# Substitutions in a minibinder against the eIF5 W2 domain

The target is the W2 domain of rat eukaryotic translation initiation factor 5 (eIF5).

Target sequence: ERTVEERVNILFDFVKKKKEEGIIDSSDKDIVAEAERLDVKAMGPLVLTEVLFDEKIREQIKKYRRHFLRFCHNNKKAQRYLLHGLECVVAMHQAQLISKIPHILKEMYDADLLEEEVIISWSEKASKKYVSKELAKEIRVKAEPFIKWLKEAEEESSGG

Starting binder sequence: SDEEIVEKLKDEAYKLLAQKNYSEEDKKKILSLLFEMLEILKNSKDEDDILLKIIAILRIKRVLEQQ

Co-folded model of the target and the binder:
């Protein structure tokens, strides 16, 4: 009987192997199937961000859109894990990424990986579990221009 | 309490990770703190603790791969 953390670790190694073998671009279906087999599908985006994202995250969001969408489409829990994965990537690449947070969020939103409700909820509560308390707060402060833009865009269109 | 100890270990590890550049000594300390966190939490089935274990594991793997 595997624990949740053991199952997530197995998924991580699975994704890492696909990347090392140079077949990650064609492995989107295999990755989600493995996450489903392991019963950790909602945490898929957290694993994907750890394996696939570094300081080049803005282009990597475009490159791996299909991989993330298989987890995040109509799945708010997976979207929350994507945002927390973003925090973790920023923590590991703070000098390069901290000022780019609004642009990264815009890229994820435009890629249909994040719903407005999820982003707003995340912005209103700084979690201390993924990164330091100070960094979590700074990330939300840096996100403020995007949050303002997002709220103004929703006022112009119905839905939400 | 275990919760207070874990929070302190987490905050110290994350503070070191936030440095622009960290030394090999800092790298060893980060790993030590995260492994200690995992040991304290090893049998916990609390959802928040499971998440902390997951993040610690992923962080350890990430730090070890940065050679």
């Amino acid at each position: 009987e595997r624990t949740v953390e053991e199952r997530v670790n197995i998924l991580f190694d699975f994704v890492k192997k696909k990347k090392e073998e140079g077949i990650i671009d064609s492995s989107d279906k295999d990755i989600v199937a493995e996450a489903e087999r392991l019963d950790v599908k909602a945490m898929g985006p957290l694993v994907l961000t750890e394996v696939l994202f570094d300081e080049k995250i803005r282009e990597q969001i475009k490159k791996y859109r299909r991989h993330f969408l298989r987890f995040c489409h109509n799945n708010k829990k997976a979207q929350r894990y994507l945002l927390h994965g973003l925090e973790c990537v920023v923590a590991m690449h703070q000098a390069q990424l901290i000022s780019k947070i609004p642009h990264i969020l815009k890229e994820m939103y435009d890629a249909d990986l994040l719903e407005e409700e999820v982003i707003i909820s995340w912005s209103e509560k700084a979690s201390k579990k993924y990164v330091s308390k100070e960094l979590a707060k700074e990330i939300r402060v840096k996100a403020e221009p995007f949050i303002k833009w997002l709220k103004e865009a929703e006022e112009e269109s119905s839905g939400g | 309490s275990d919760e207070e100890i874990v929070e302190k270990l987490k905050d110290e590890a994350y503070k070191l990770l936030a440095q622009k550049n960290y030394s090999e000594e800092d790298k060893k300390k980060i790993l030590s703190l995260l492994f200690e966190m995992l040991e304290i939490l090893k049998n916990s089935k609390d959802e928040d603790d499971i998440l902390l274990k997951i993040i610690a594991i992923l962080r350890i793997k990430r730090v070890l791969e940065q050679q």

All structures here are modelled, and every effect on binding is a prediction rather than a measurement.

## Design 1

By the model's reckoning, the L51->K, I54->L and L58->V variant binds far more weakly than its parent, the starting sequence. The original residues, all on the binder's third helix, cover a largely nonpolar target surface that includes V8, F12, M43, Y81 and Y130. The variant cannot be placed reliably on the target, so no contacts explain the loss.

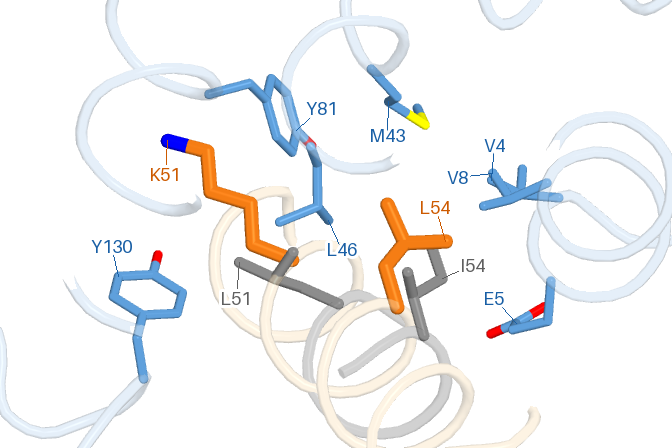
I54->L and L51->K near target V8, M43, Y81 and Y130, with old side chains gray, new ones orange and target residues blue. Here and below, any dashes link polar atoms that lie close in one sampled model; only those that persist from model to model count as bonds in the text.

## Design 2

For Y14->F with A18->P, predicted binding is higher, and this design becomes the parent. F14 keeps the tyrosine's contacts with target Y130 and V131. In the binder's loop, A18 only grazes target Q94, whereas P18 rests against target M92. That added nonpolar contact may help, although neither substitution is tested alone.

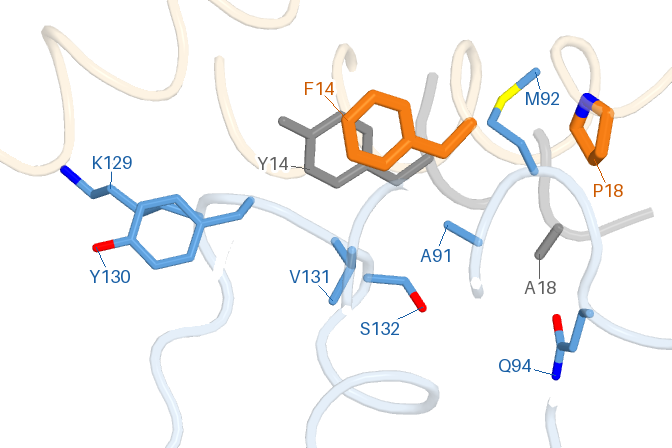
Y14->F and A18->P near target M92, Q94, Y130 and V131.

## Design 3

What D49->N and L58->F do to modelled binding is strengthen it, and both are carried forward. Position 49 gives up a salt bridge to target K129. F58 retains the leucine's contacts with target F12 and E50 and also reaches V8, L46 and V47. Fuller occupation of this hydrophobic patch plausibly contributes to the pair's gain.

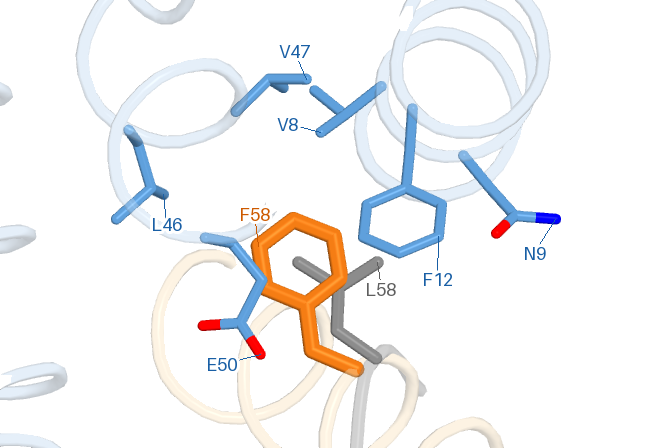
L58->F among target V8, F12, L46, V47 and E50.

## Design 4

Scoring F14->V, L51->E and I54->A suggests essentially unchanged binding, so the parent stays. V14 scarcely reaches the target, and A54 keeps target V8 but loses E5 and M43. E51, however, hydrogen-bonds to target H84 and Y130, while salt bridges form and break elsewhere. Polar gains may be offsetting the lost packing.

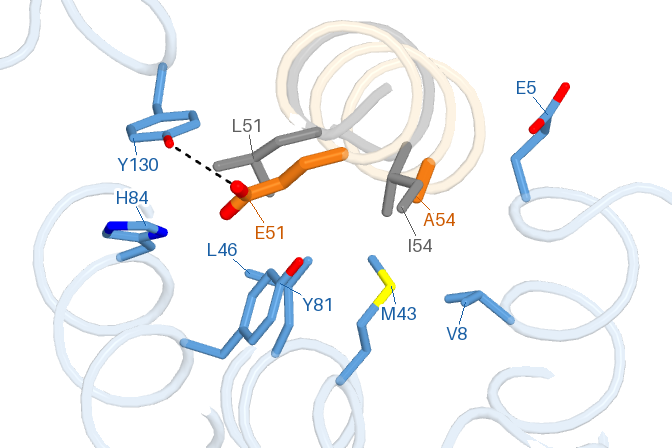
L51->E and I54->A near target V8, M43, H84 and Y130.

## Design 5

As for L51->Y with K61->F, the binder is predicted to end up binding far worse. Y51 trades target H84 for Y81, and binder F14 leaves target Y130. F61 still touches target F12 but lacks the lysine's hydrogen bond to N9 and salt bridge to D13. Bulk at 51 and lost polar contacts at 61 could both contribute.

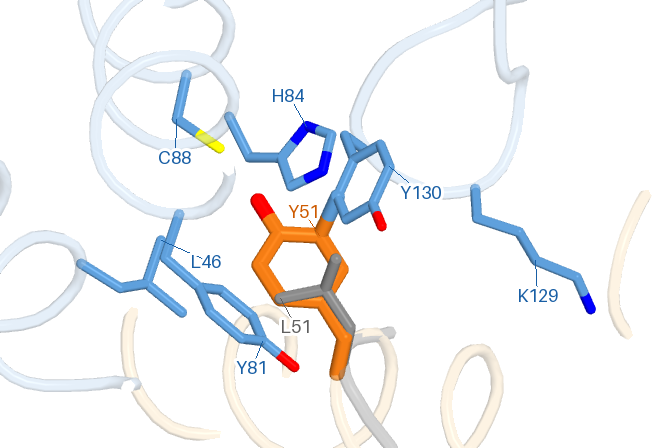
L51->Y beside target Y81, H84 and Y130.

## Design 6

For I54->M with I55->N, the computed call is worse. M54 loses target M43. I55 lies against target L46, C88 and Y130, whereas N55 only brushes the last two, and binder F58 also loses target V8 and V47. A polar amide probably suits this nonpolar surface poorly.

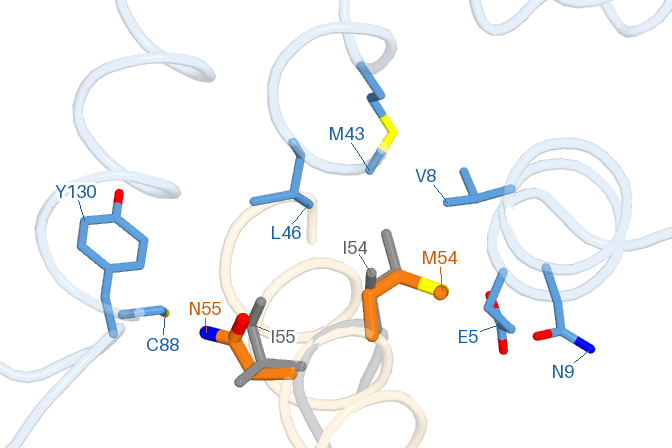
I54->M and I55->N near target M43, L46, C88 and Y130.

## Design 7

The model rates the L17->M and K61->Y variant about as good a binder as the parent, which is retained. M17 meets target M92 as the leucine does. Y61 keeps target F12 but gives up the bonds to N9 and D13. Those bonds therefore appear dispensable here, which shifts suspicion in design 5 toward L51->Y.

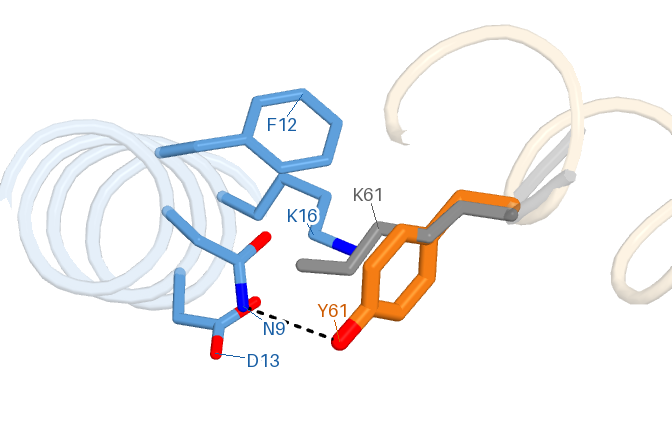
K61->Y beside target N9, F12 and D13.

## Design 8

With L51->H and K61->M, expected binding is lower than the parent's. H51 hydrogen-bonds to target Y81 and Y130 but leaves H84, and M61 retains only target F12. As with tyrosine at 51, binder F14 loses target Y130, hinting that a ring here disturbs the neighbouring fit despite its new bonds.

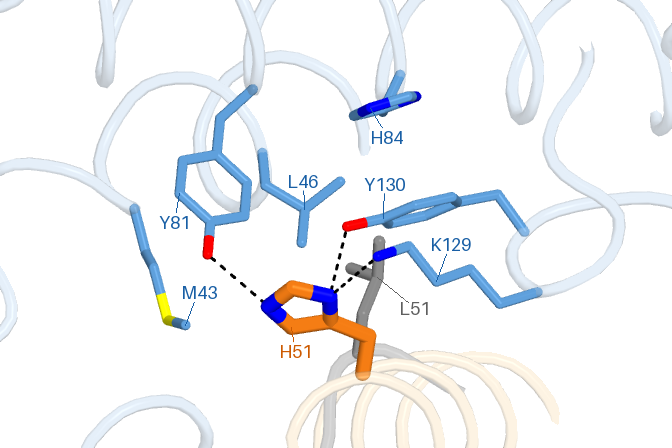
L51->H beside target Y81, H84 and Y130.

## Design 9

The predicted effect of I55->M and K61->M is to weaken binding. M55 holds target L46 and C88 but loses Y130, and M61 again touches only target F12. Target L46 also exchanges binder F58 for L51. Isoleucine's branched shape may fit better at 55, but K61->M, shared with design 8, could also be responsible.

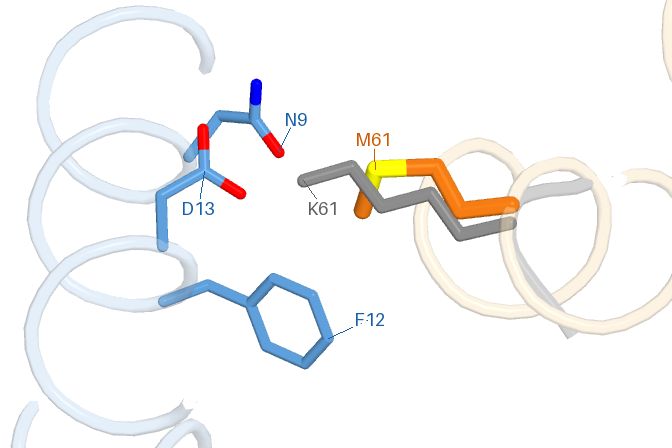
K61->M beside target N9, F12 and D13.

## Design 10

Modelling I54->E with R59->L suggests far poorer binding. In the parent, I54 sits against target E5, V8 and M43, and R59 forms a salt bridge with target E50. The variant yields no trustworthy bound structure, so the cause is conjecture, but a carboxylate at 54 would face both nonpolar side chains and a like charge.

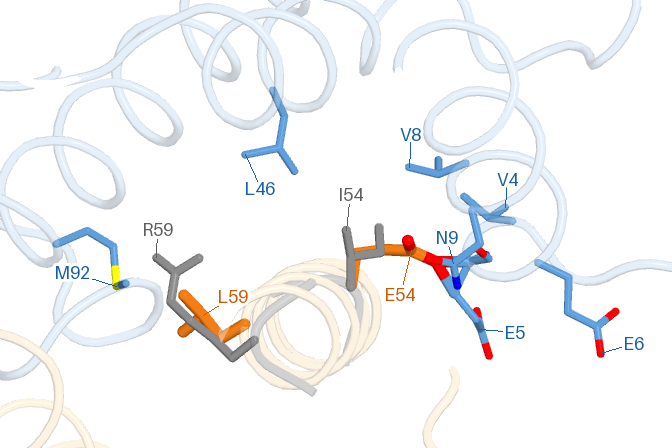
I54->E and R59->L with target E5, V8, L46 and M92.

## Design 11

With K28->E and R59->A, the binder is expected to bind about as well as before, and the parent stands. Position 28, on the second helix, has no stable target contact in either form. A59 loses the arginine's links to target E50, C88 and M92. Either these matter little, or new contacts, such as a salt bridge from binder E7 to target K133, compensate.

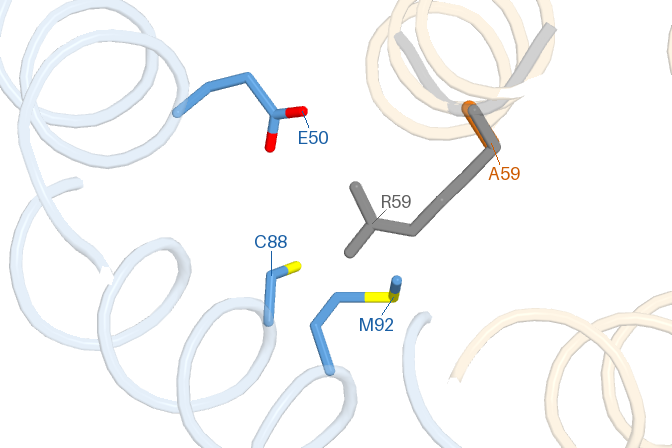
R59->A near target E50, C88 and M92.

## Design 12

On I54->Y with E65->W, the model's call is far worse. Y54 adds target V4 and L46 to the isoleucine's contacts, while binder I50 loses V4. W65 replaces a salt bridge to target K16 with simple packing. The tyrosine may crowd its site despite touching more of it, though the lost charge pair could also matter.

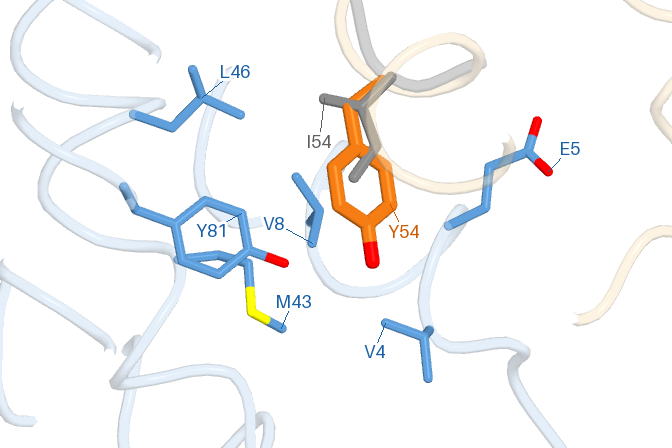
I54->Y among target V4, E5, V8, M43 and L46.

## Design 13

By the model's estimate, the F58->Y and R62->V variant is a much weaker binder than the parent. Y58 hydrogen-bonds to the backbone of target E50 but loses V8, L46 and V47, as though its hydroxyl keeps the ring out of the hydrophobic patch. In addition, V62 no longer reaches target M92, and binder K61 loses target N9 and F12.

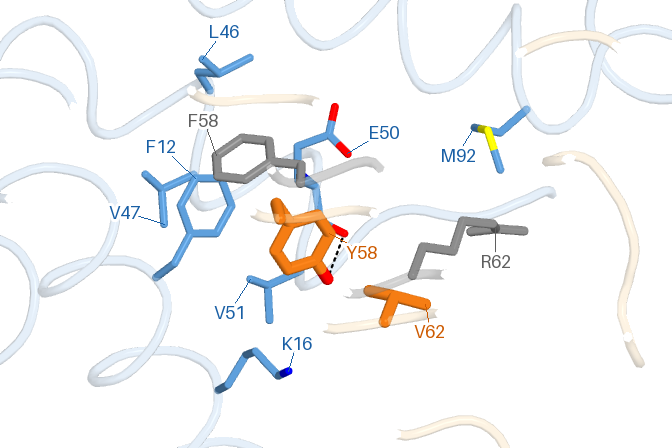
F58->Y and R62->V near target F12, L46, E50 and M92.

## Design 14

For F58->L with R59->K, computed binding is roughly steady, and the parent is kept. L58 loses target V8, L46 and V47, while K59 preserves the salt bridge to target E50 but leaves C88 and M92. Given design 3, a penalty for restoring leucine might be expected; either K59 compensates or phenylalanine's advantage is modest.

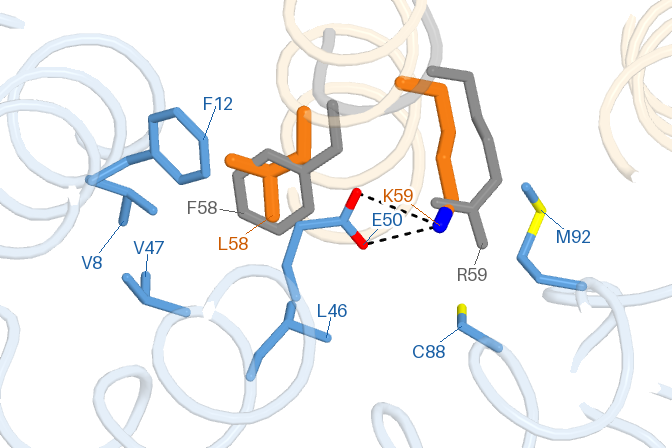
F58->L and R59->K near target V8, F12, V47 and E50.

## Design 15

What E47->L, F58->I and K61->A do to predicted binding is weaken it greatly. Position 47 loses only marginal contacts with target K77 and Y81. I58 reaches just target F12 and E50, and A61 retains only a glancing contact with F12. Trimming both side chains around this target ring may cost more than altering either.

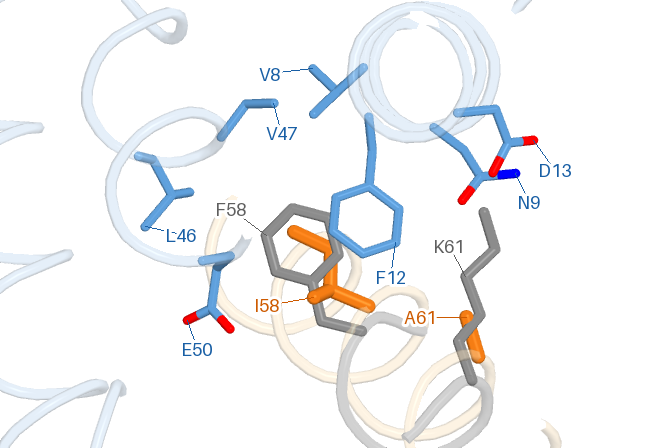
F58->I and K61->A near target N9, F12, D13 and E50.

## Design 16

Scoring K53->F with I54->N suggests poorer binding. F53 touches target E5 without the lysine's salt bridge. N54 finds backbone hydrogen bonds at target E5 and N9 but leaves M43, while binder L51 and I55 lose target H84 and C88, respectively. The new bonds apparently do not repay these losses.

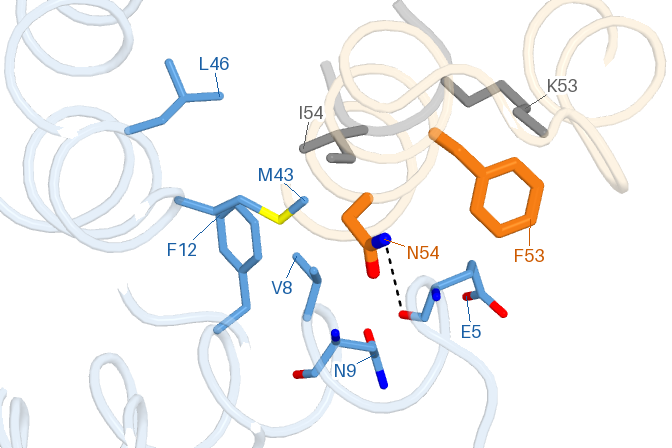
I54->N and K53->F near target E5, V8, N9 and M43.

## Design 17

As for D48->E, L51->T and R59->K, the binder ends up binding better in the model, and this design becomes the parent. Where D48 merely skims target K128, the longer E48 forms a salt bridge with target K129 and lies against Y130. T51 leaves target H84, keeps Y130 and hydrogen-bonds to Y81. K59 maintains the bridge to target E50. The new polar contacts plausibly explain the gain, but no substitution is isolated.

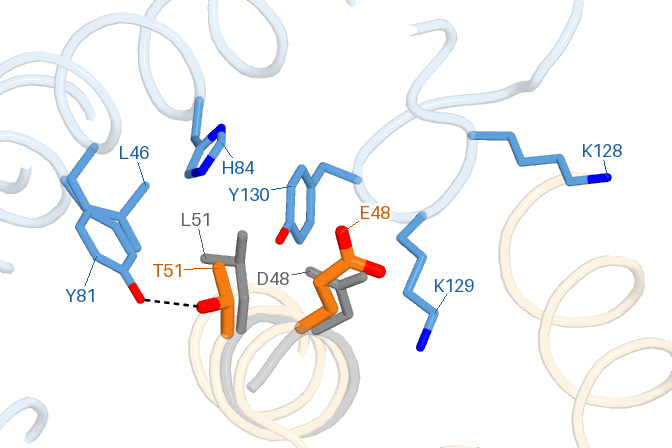
L51->T and D48->E near target Y81, K129 and Y130.

## Design 18

For I54->V with K61->R, the computed call is no appreciable difference, and neither is kept. Valine preserves the contacts with target E5, V8 and M43. R61 keeps target F12 and the salt bridge to D13, but loses N9 and approaches the like charge of target K16. Both substitutions largely conserve the original chemistry.

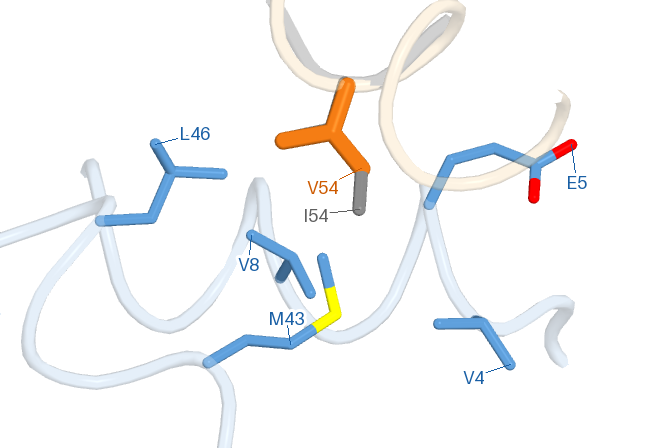
I54->V beside target E5, V8 and M43.

## What the predictions favor

The best design overall is design 17, predicted to bind far better than the start. It carries Y14->F, A18->P, D48->E, D49->N, L51->T, L58->F and R59->K.

Final binder sequence: SDEEIVEKLKDEAFKLLPQKNYSEEDKKKILSLLFEMLEILKNSKDEENITLKIIAIFKIKRVLEQQ

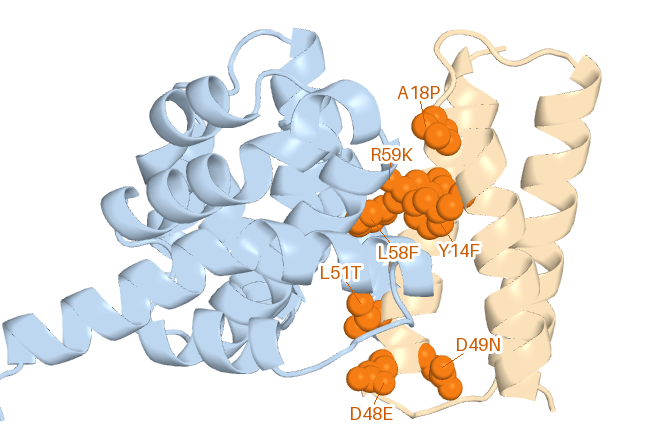
The final complex, with the target pale blue, the binder pale orange and side chains that differ from the start as orange spheres.

Because substitutions come in groups, preferences at single positions remain inferences. The predictions favor an interface carried by the binder's third helix, with a hydrophobic centre: a compact aliphatic residue at 54 against target V8 and M43, isoleucine at 55 against target L46, C88 and Y130, and phenylalanine at 58 between target F12 and V47, although leucine is tolerated alongside K59.

Around this centre, they favor threonine at 51 beside target Y81, glutamate at 48 opposite target K129, and nonpolar residues at 14, 17 and 18 over target A91 and M92. Binder K53, K59, K61 and R62 complement target E5, D13 and E50, and binder E65 pairs with target K16, though 59 and 61 can each lose their charge in some combinations.

The changes to avoid are those seen in designs predicted to be weaker: rings or lysine at 51, polar or bulky residues at 54, asparagine or methionine at 55, and tyrosine or β-branched residues at 58.